# Side-chain changes in a minibinder against Shewanella NapF

The starting design was an 89-residue minibinder modelled against the ferredoxin-type protein NapF from an unclassified Shewanella. All structures and binding outcomes here were computed, not measured.

Target sequence: MAIDAQKRRLFRRQPSSSIRPPYSRTDADFTDLCNRCQLCIPTCDTGILIAGDGGFVEVDFTKGECTFCGKCQQVCEAPVFNPEQAKPWSHLAVVAHHCLAFEGVMCQTCRDNCDVTAIRFDLHAKPAPTPHINPDLCNGCGACVASCPVQAITMKVPTSTD

Starting binder: QFYHHNILIPYSDGGIYLKIELIRDDDSGLYWLNRIDVDKNDPSEYYMIPIKTFKSAQKMVDFILSAFGDLKDDEMKKLKSEIEKFLAQ

The binder's fourth strand ran alongside the target, with Tyr46 and Met48 forming backbone hydrogen bonds to target His97 and Val95. Binder Leu33, Ile51, Phe63 and Phe68 gathered around Phe11 in the target's N-terminal helix, while binder Phe2 and Trp32 lay against target His132. Each mutant was built from the running best and compared with it.

## 1. Leu33Arg/Lys72Arg

Due to Leu33Arg/Lys72Arg, the predicted interaction was severely undermined. Binder Leu33, on the third strand, had rested on target Phe11, while loop residue Lys72 had no steady contact. The mutant could not be placed reliably. A charge in that hydrophobic cluster was the likelier culprit, though neither change was tested alone.

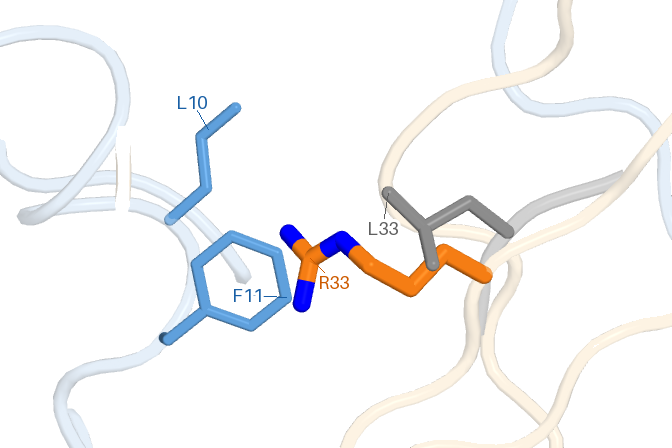
Leu33Arg laid onto the earlier pose by target Leu10 and Phe11, with the old side chain gray, the new one orange and target residues blue. Throughout, dashed lines are the polar contacts of just the one model drawn; a bond that most other predictions lack is treated as absent in the text.

## 2. Met48Asn/Lys52Tyr

The Met48Asn/Lys52Tyr variant was predicted to bind far more weakly than the running best. Binder Met48 had covered target Val95 and Phe102, whereas Lys52 only grazed target Pro135 and Asp136. No trustworthy complex emerged. A short, polar asparagine probably suited that greasy patch poorly, but the tyrosine may have shared the blame.

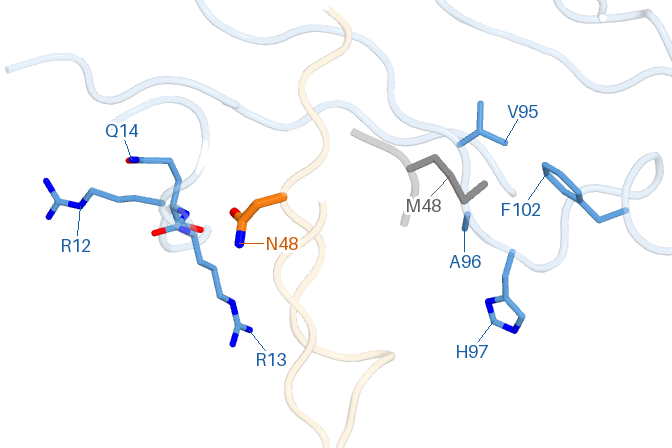
Met48Asn laid onto the earlier pose, near target Val95 and Phe102.

## 3. Glu45Asp

The binder with Glu45Asp was expected to bind about as avidly as the running best. On the fourth strand, the glutamate had only brushed target His97. The shorter aspartate made firmer contact, to no evident benefit, and was not kept.

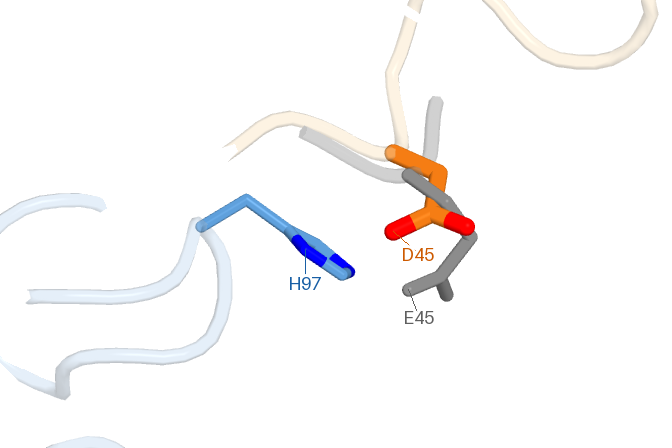
Glu45Asp beside target His97.

## 4. Glu45Ser

With Glu45Ser, predicted affinity held steady. Serine skimmed target His97 much as glutamate had, suggesting that the negative charge contributed little. The starting design remained the running best.

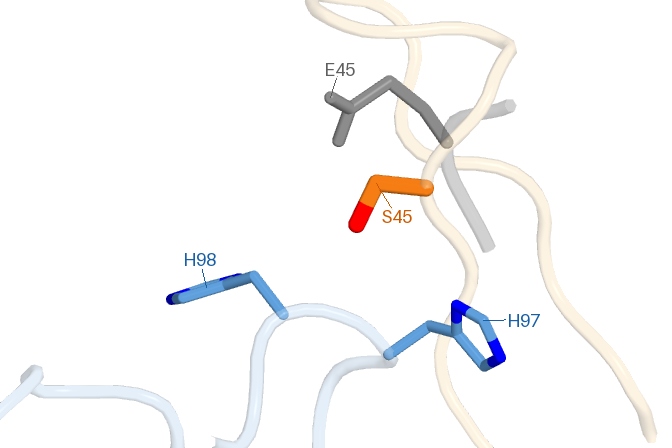
Glu45Ser with target His97 and His98.

## 5. Ile49Thr/Ile51His

Ile49Thr/Ile51His badly undermined the modelled interaction. On the binder's fourth strand, Ile49 had leaned on target Val94, and Ile51 on target Leu10 and Phe11. The mutant had no dependable placement. Both changes brought polar groups to hydrophobic contacts, so either could have been responsible.

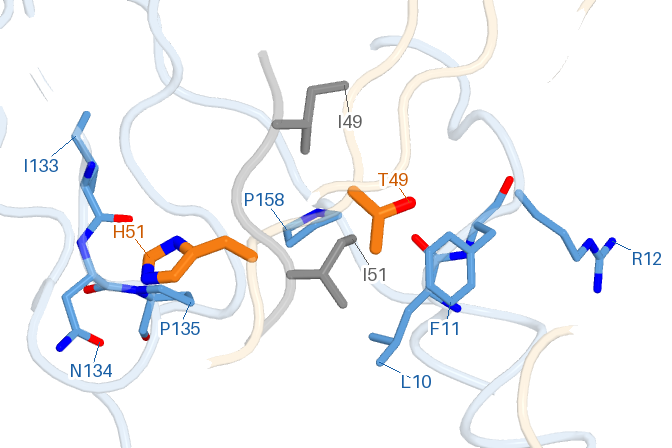
Ile49Thr/Ile51His laid onto the earlier pose, near target Leu10, Phe11 and Pro158.

## 6. Ala67Glu

The Ala67Glu variant showed predicted binding on par with the running best. In the binder's helix, alanine had sat against target Lys7 and Phe11; glutamate touched Leu10 instead and formed no salt bridge with the basic residues nearby. Elsewhere, binder Asp27 paired with target Arg120 while some nonpolar contacts lapsed. The change was not kept.

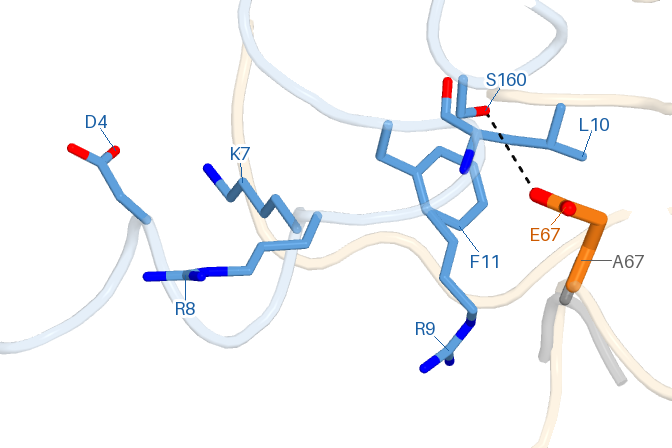
Ala67Glu among target Lys7, Arg8, Leu10 and Phe11.

## 7. Phe2Gln

The binder with Phe2Gln was expected to bind less avidly than the running best. The ring, on the first strand, had lain against target Asp122 and His132. With glutamine the binding arrangement became uncertain, which suggested that a broad, flat side chain helped secure this edge.

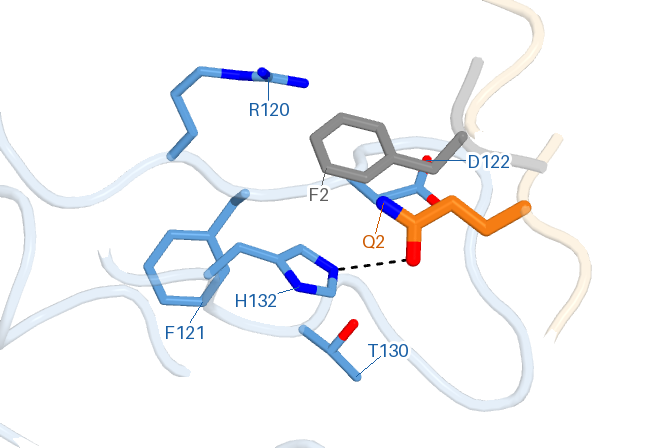
Phe2Gln near target Arg120, Asp122 and His132.

## 8. Met48Ile

With Met48Ile, predicted affinity rose. Isoleucine kept the backbone hydrogen bond to target Val95 and the contact with Phe102, although it no longer nestled against Val95. Beta-branched residues favor strands, so it may have steadied the pairing while staying hydrophobic. This became the running best.

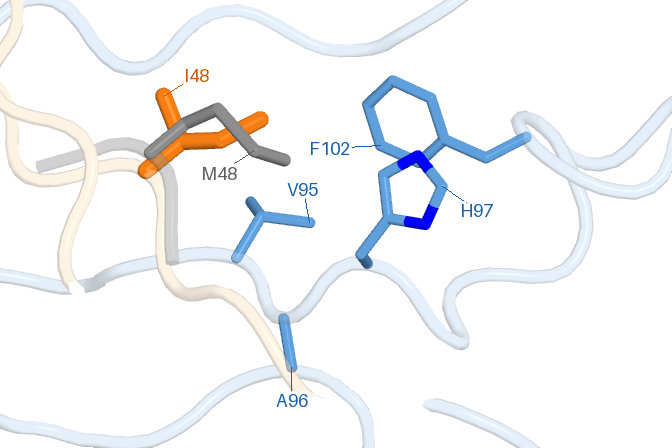
Met48Ile beside target Val95 and Phe102.

## 9. Tyr47Glu

Due to Tyr47Glu, the modelled interaction was reinforced. The tyrosine had rested on target Ala96 and Lys156. Glutamate retained Ala96, reached Val94 and formed a salt bridge with Lys156, and that charge pairing plausibly drove the gain. Binder Leu18 and Leu33 lost touch with target Phe11, but the change was carried forward.

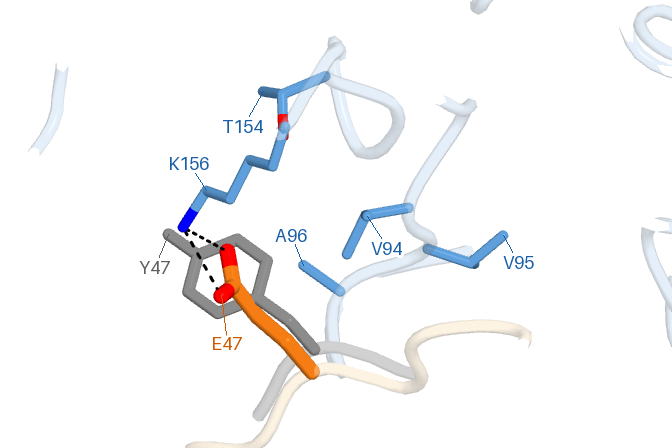
Tyr47Glu with target Val94, Ala96 and Lys156.

## 10. Phe63Asp

The Phe63Asp variant was predicted to bind more weakly than the running best. From the binder's helix, Phe63 had spanned target Lys7, Leu10 and Phe11. Aspartate gained a salt bridge to Lys7 but gave up both hydrophobic partners, and binder Ser66 lost its hydrogen bond to Lys7. The ion pair apparently could not repay those losses.

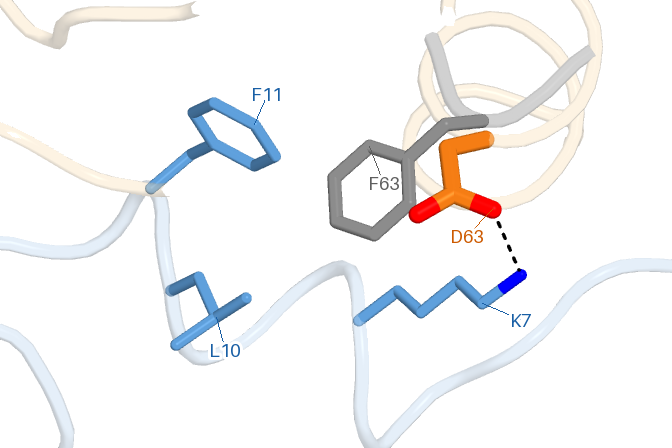
Phe63Asp facing target Lys7, Leu10 and Phe11.

## 11. Phe63Tyr

The binder with Phe63Tyr was expected to bind less avidly than the running best. Tyrosine held on to target Lys7 and Phe11 but, like aspartate, lost Leu10. Even an added hydroxyl seemed to disturb the fit, so Phe63 stayed.

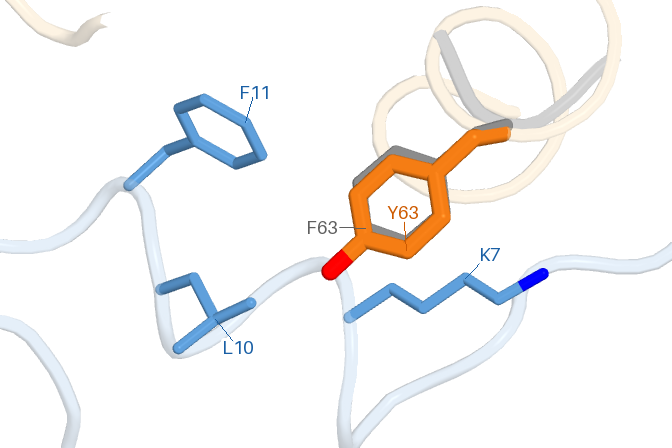
Phe63Tyr facing target Lys7, Leu10 and Phe11.

## 12. Tyr11Gln/Glu45His

With Tyr11Gln/Glu45His, predicted affinity rose. The binder's loop residue Tyr11 by then only grazed target Arg8, and glutamine just brushed target Phe11. Binder His45 lay against target His97, as Glu45 did in the running best. These contacts did not explain the gain or single out either change. Both were carried forward.

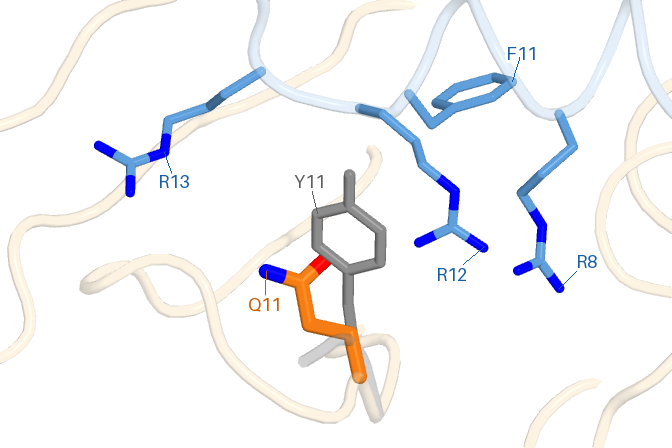
Tyr11Gln near target Arg8 and Phe11.

## 13. Ser28Glu/Ile49Tyr

Ser28Glu/Ile49Tyr reinforced the predicted interaction. In a binder loop, Ser28 had scarcely reached target Arg120, whereas the longer glutamate lay along it and formed a salt bridge. Binder Tyr49 kept isoleucine's contact with target Val94 and extended across Lys156 and Pro158. Either the charge match or the wider coverage could have helped, and the pair entered the running best.

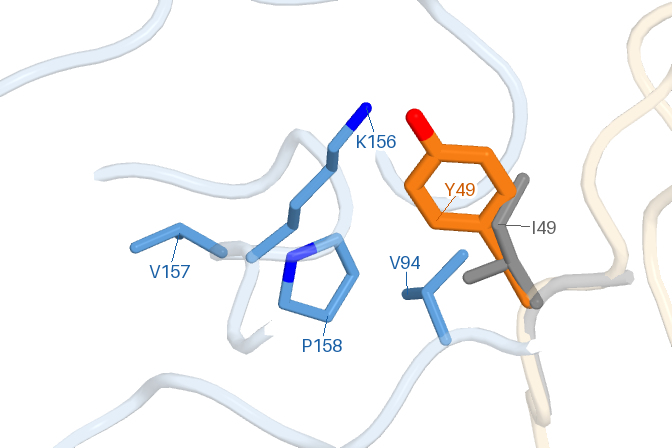
Ile49Tyr with target Val94, Lys156 and Pro158.

## 14. Ala67Val/Phe68Trp

The Ala67Val/Phe68Trp variant showed modelled binding level with the running best. Valine kept target Lys7 and Phe11 and added contact with Arg8, including a backbone hydrogen bond. Tryptophan met target Arg8 and Phe11 just as phenylalanine had. Losses elsewhere, including binder Ser66's hydrogen bond to target Lys7, may have cancelled any gain. Neither change was kept.

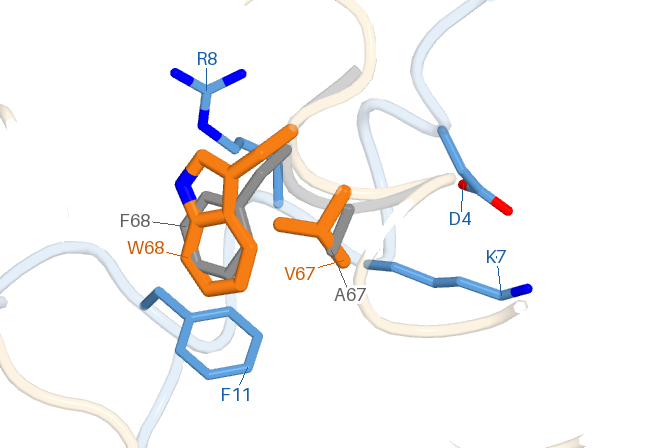
Ala67Val/Phe68Trp against target Lys7, Arg8 and Phe11.

## 15. Leu33Tyr

The binder with Leu33Tyr was expected to bind far less avidly than the running best. Leucine had been touching target Phe11 again, and with tyrosine no credible complex was found. As with arginine earlier, a larger, polar-tipped side chain may have crowded the cluster or disturbed the binder's own fold.

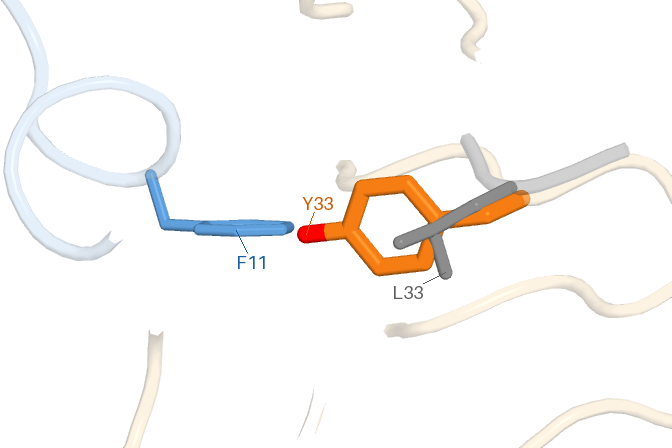
Leu33Tyr laid onto the earlier pose beside target Phe11.

## 16. Gln1Asn

With Gln1Asn, predicted affinity held steady. Both amides touched target His124 from the binder's N-terminus. Binder His4 lost a hydrogen bond to target Asp122 at no apparent cost, and the running best stood.

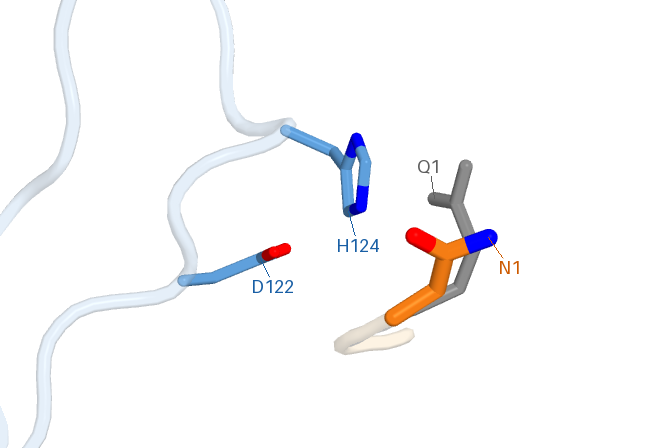
Gln1Asn near target Asp122 and His124.

## 17. Asp70Glu

Asp70Glu left the modelled interaction essentially undisturbed. This binder loop residue traded contact with target Ile3 for a salt bridge to Arg8, seemingly an even exchange. It was not adopted.

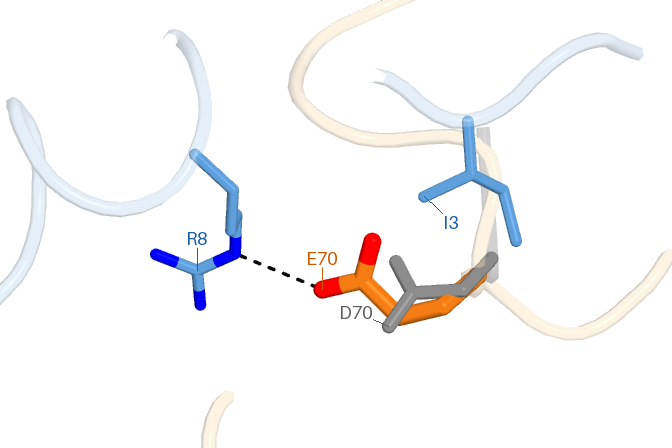
Asp70Glu with target Ile3 and Arg8.

## 18. Ile48Gln

The Ile48Gln variant was predicted to bind more weakly than the running best. Glutamine preserved the backbone hydrogen bond to target Val95 but lost Phe102. Strand pairing alone was apparently not enough: this position also seemed to need a hydrophobic side chain, in line with the earlier asparagine mutant.

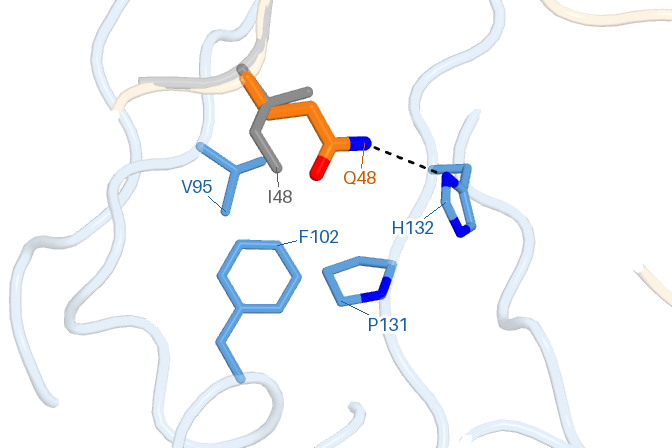
Ile48Gln near target Val95 and Phe102.

## The overall best and what the target wants

The best design came from mutant 13 and carried Tyr11Gln/Ser28Glu/Glu45His/Tyr47Glu/Met48Ile/Ile49Tyr. Its predicted binding was far better than the starting design's, and its interface was modelled with confidence.

Final binder: QFYHHNILIPQSDGGIYLKIELIRDDDEGLYWLNRIDVDKNDPSHYEIYPIKTFKSAQKMVDFILSAFGDLKDDEMKKLKSEIEKFLAQ

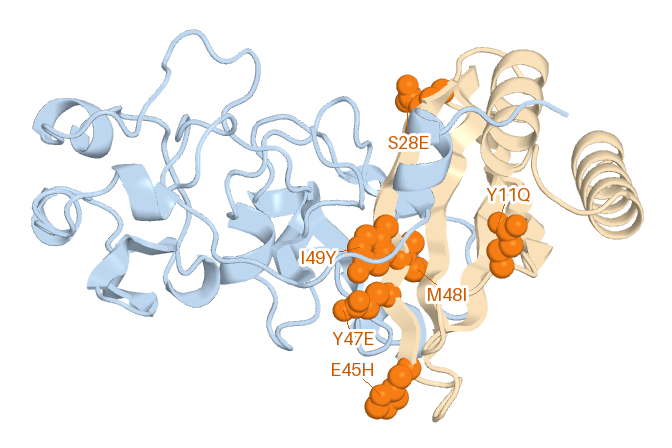
The whole final complex, with the target pale blue, the binder pale orange and side chains that differ from the start as orange spheres.

The predictions favored a binder strand paired with target Val95 and His97. Along it, they preferred isoleucine at binder position 48 against target Phe102, and glutamate at 47 opposite target Lys156. Binder Tyr49 over target Val94 and Pro158, and binder Glu28 joining Asp25 and Asp27 at target Arg120, were favored as a pair.

Around target Leu10 and Phe11, the predictions favored keeping the binder's close-fitting hydrophobic residues: Leu33, Phe63 and probably Ile51. Binder Phe2 was likewise worth keeping against target His132. Binder positions 1, 45, 67, 68 and 70 tolerated the changes tried.

The changes to avoid were polar side chains at binder positions 2, 48 and 63, and large, polar-tipped ones at 33. A new salt bridge accompanied better predicted binding where the surrounding nonpolar contact was preserved, but not where that contact was traded away.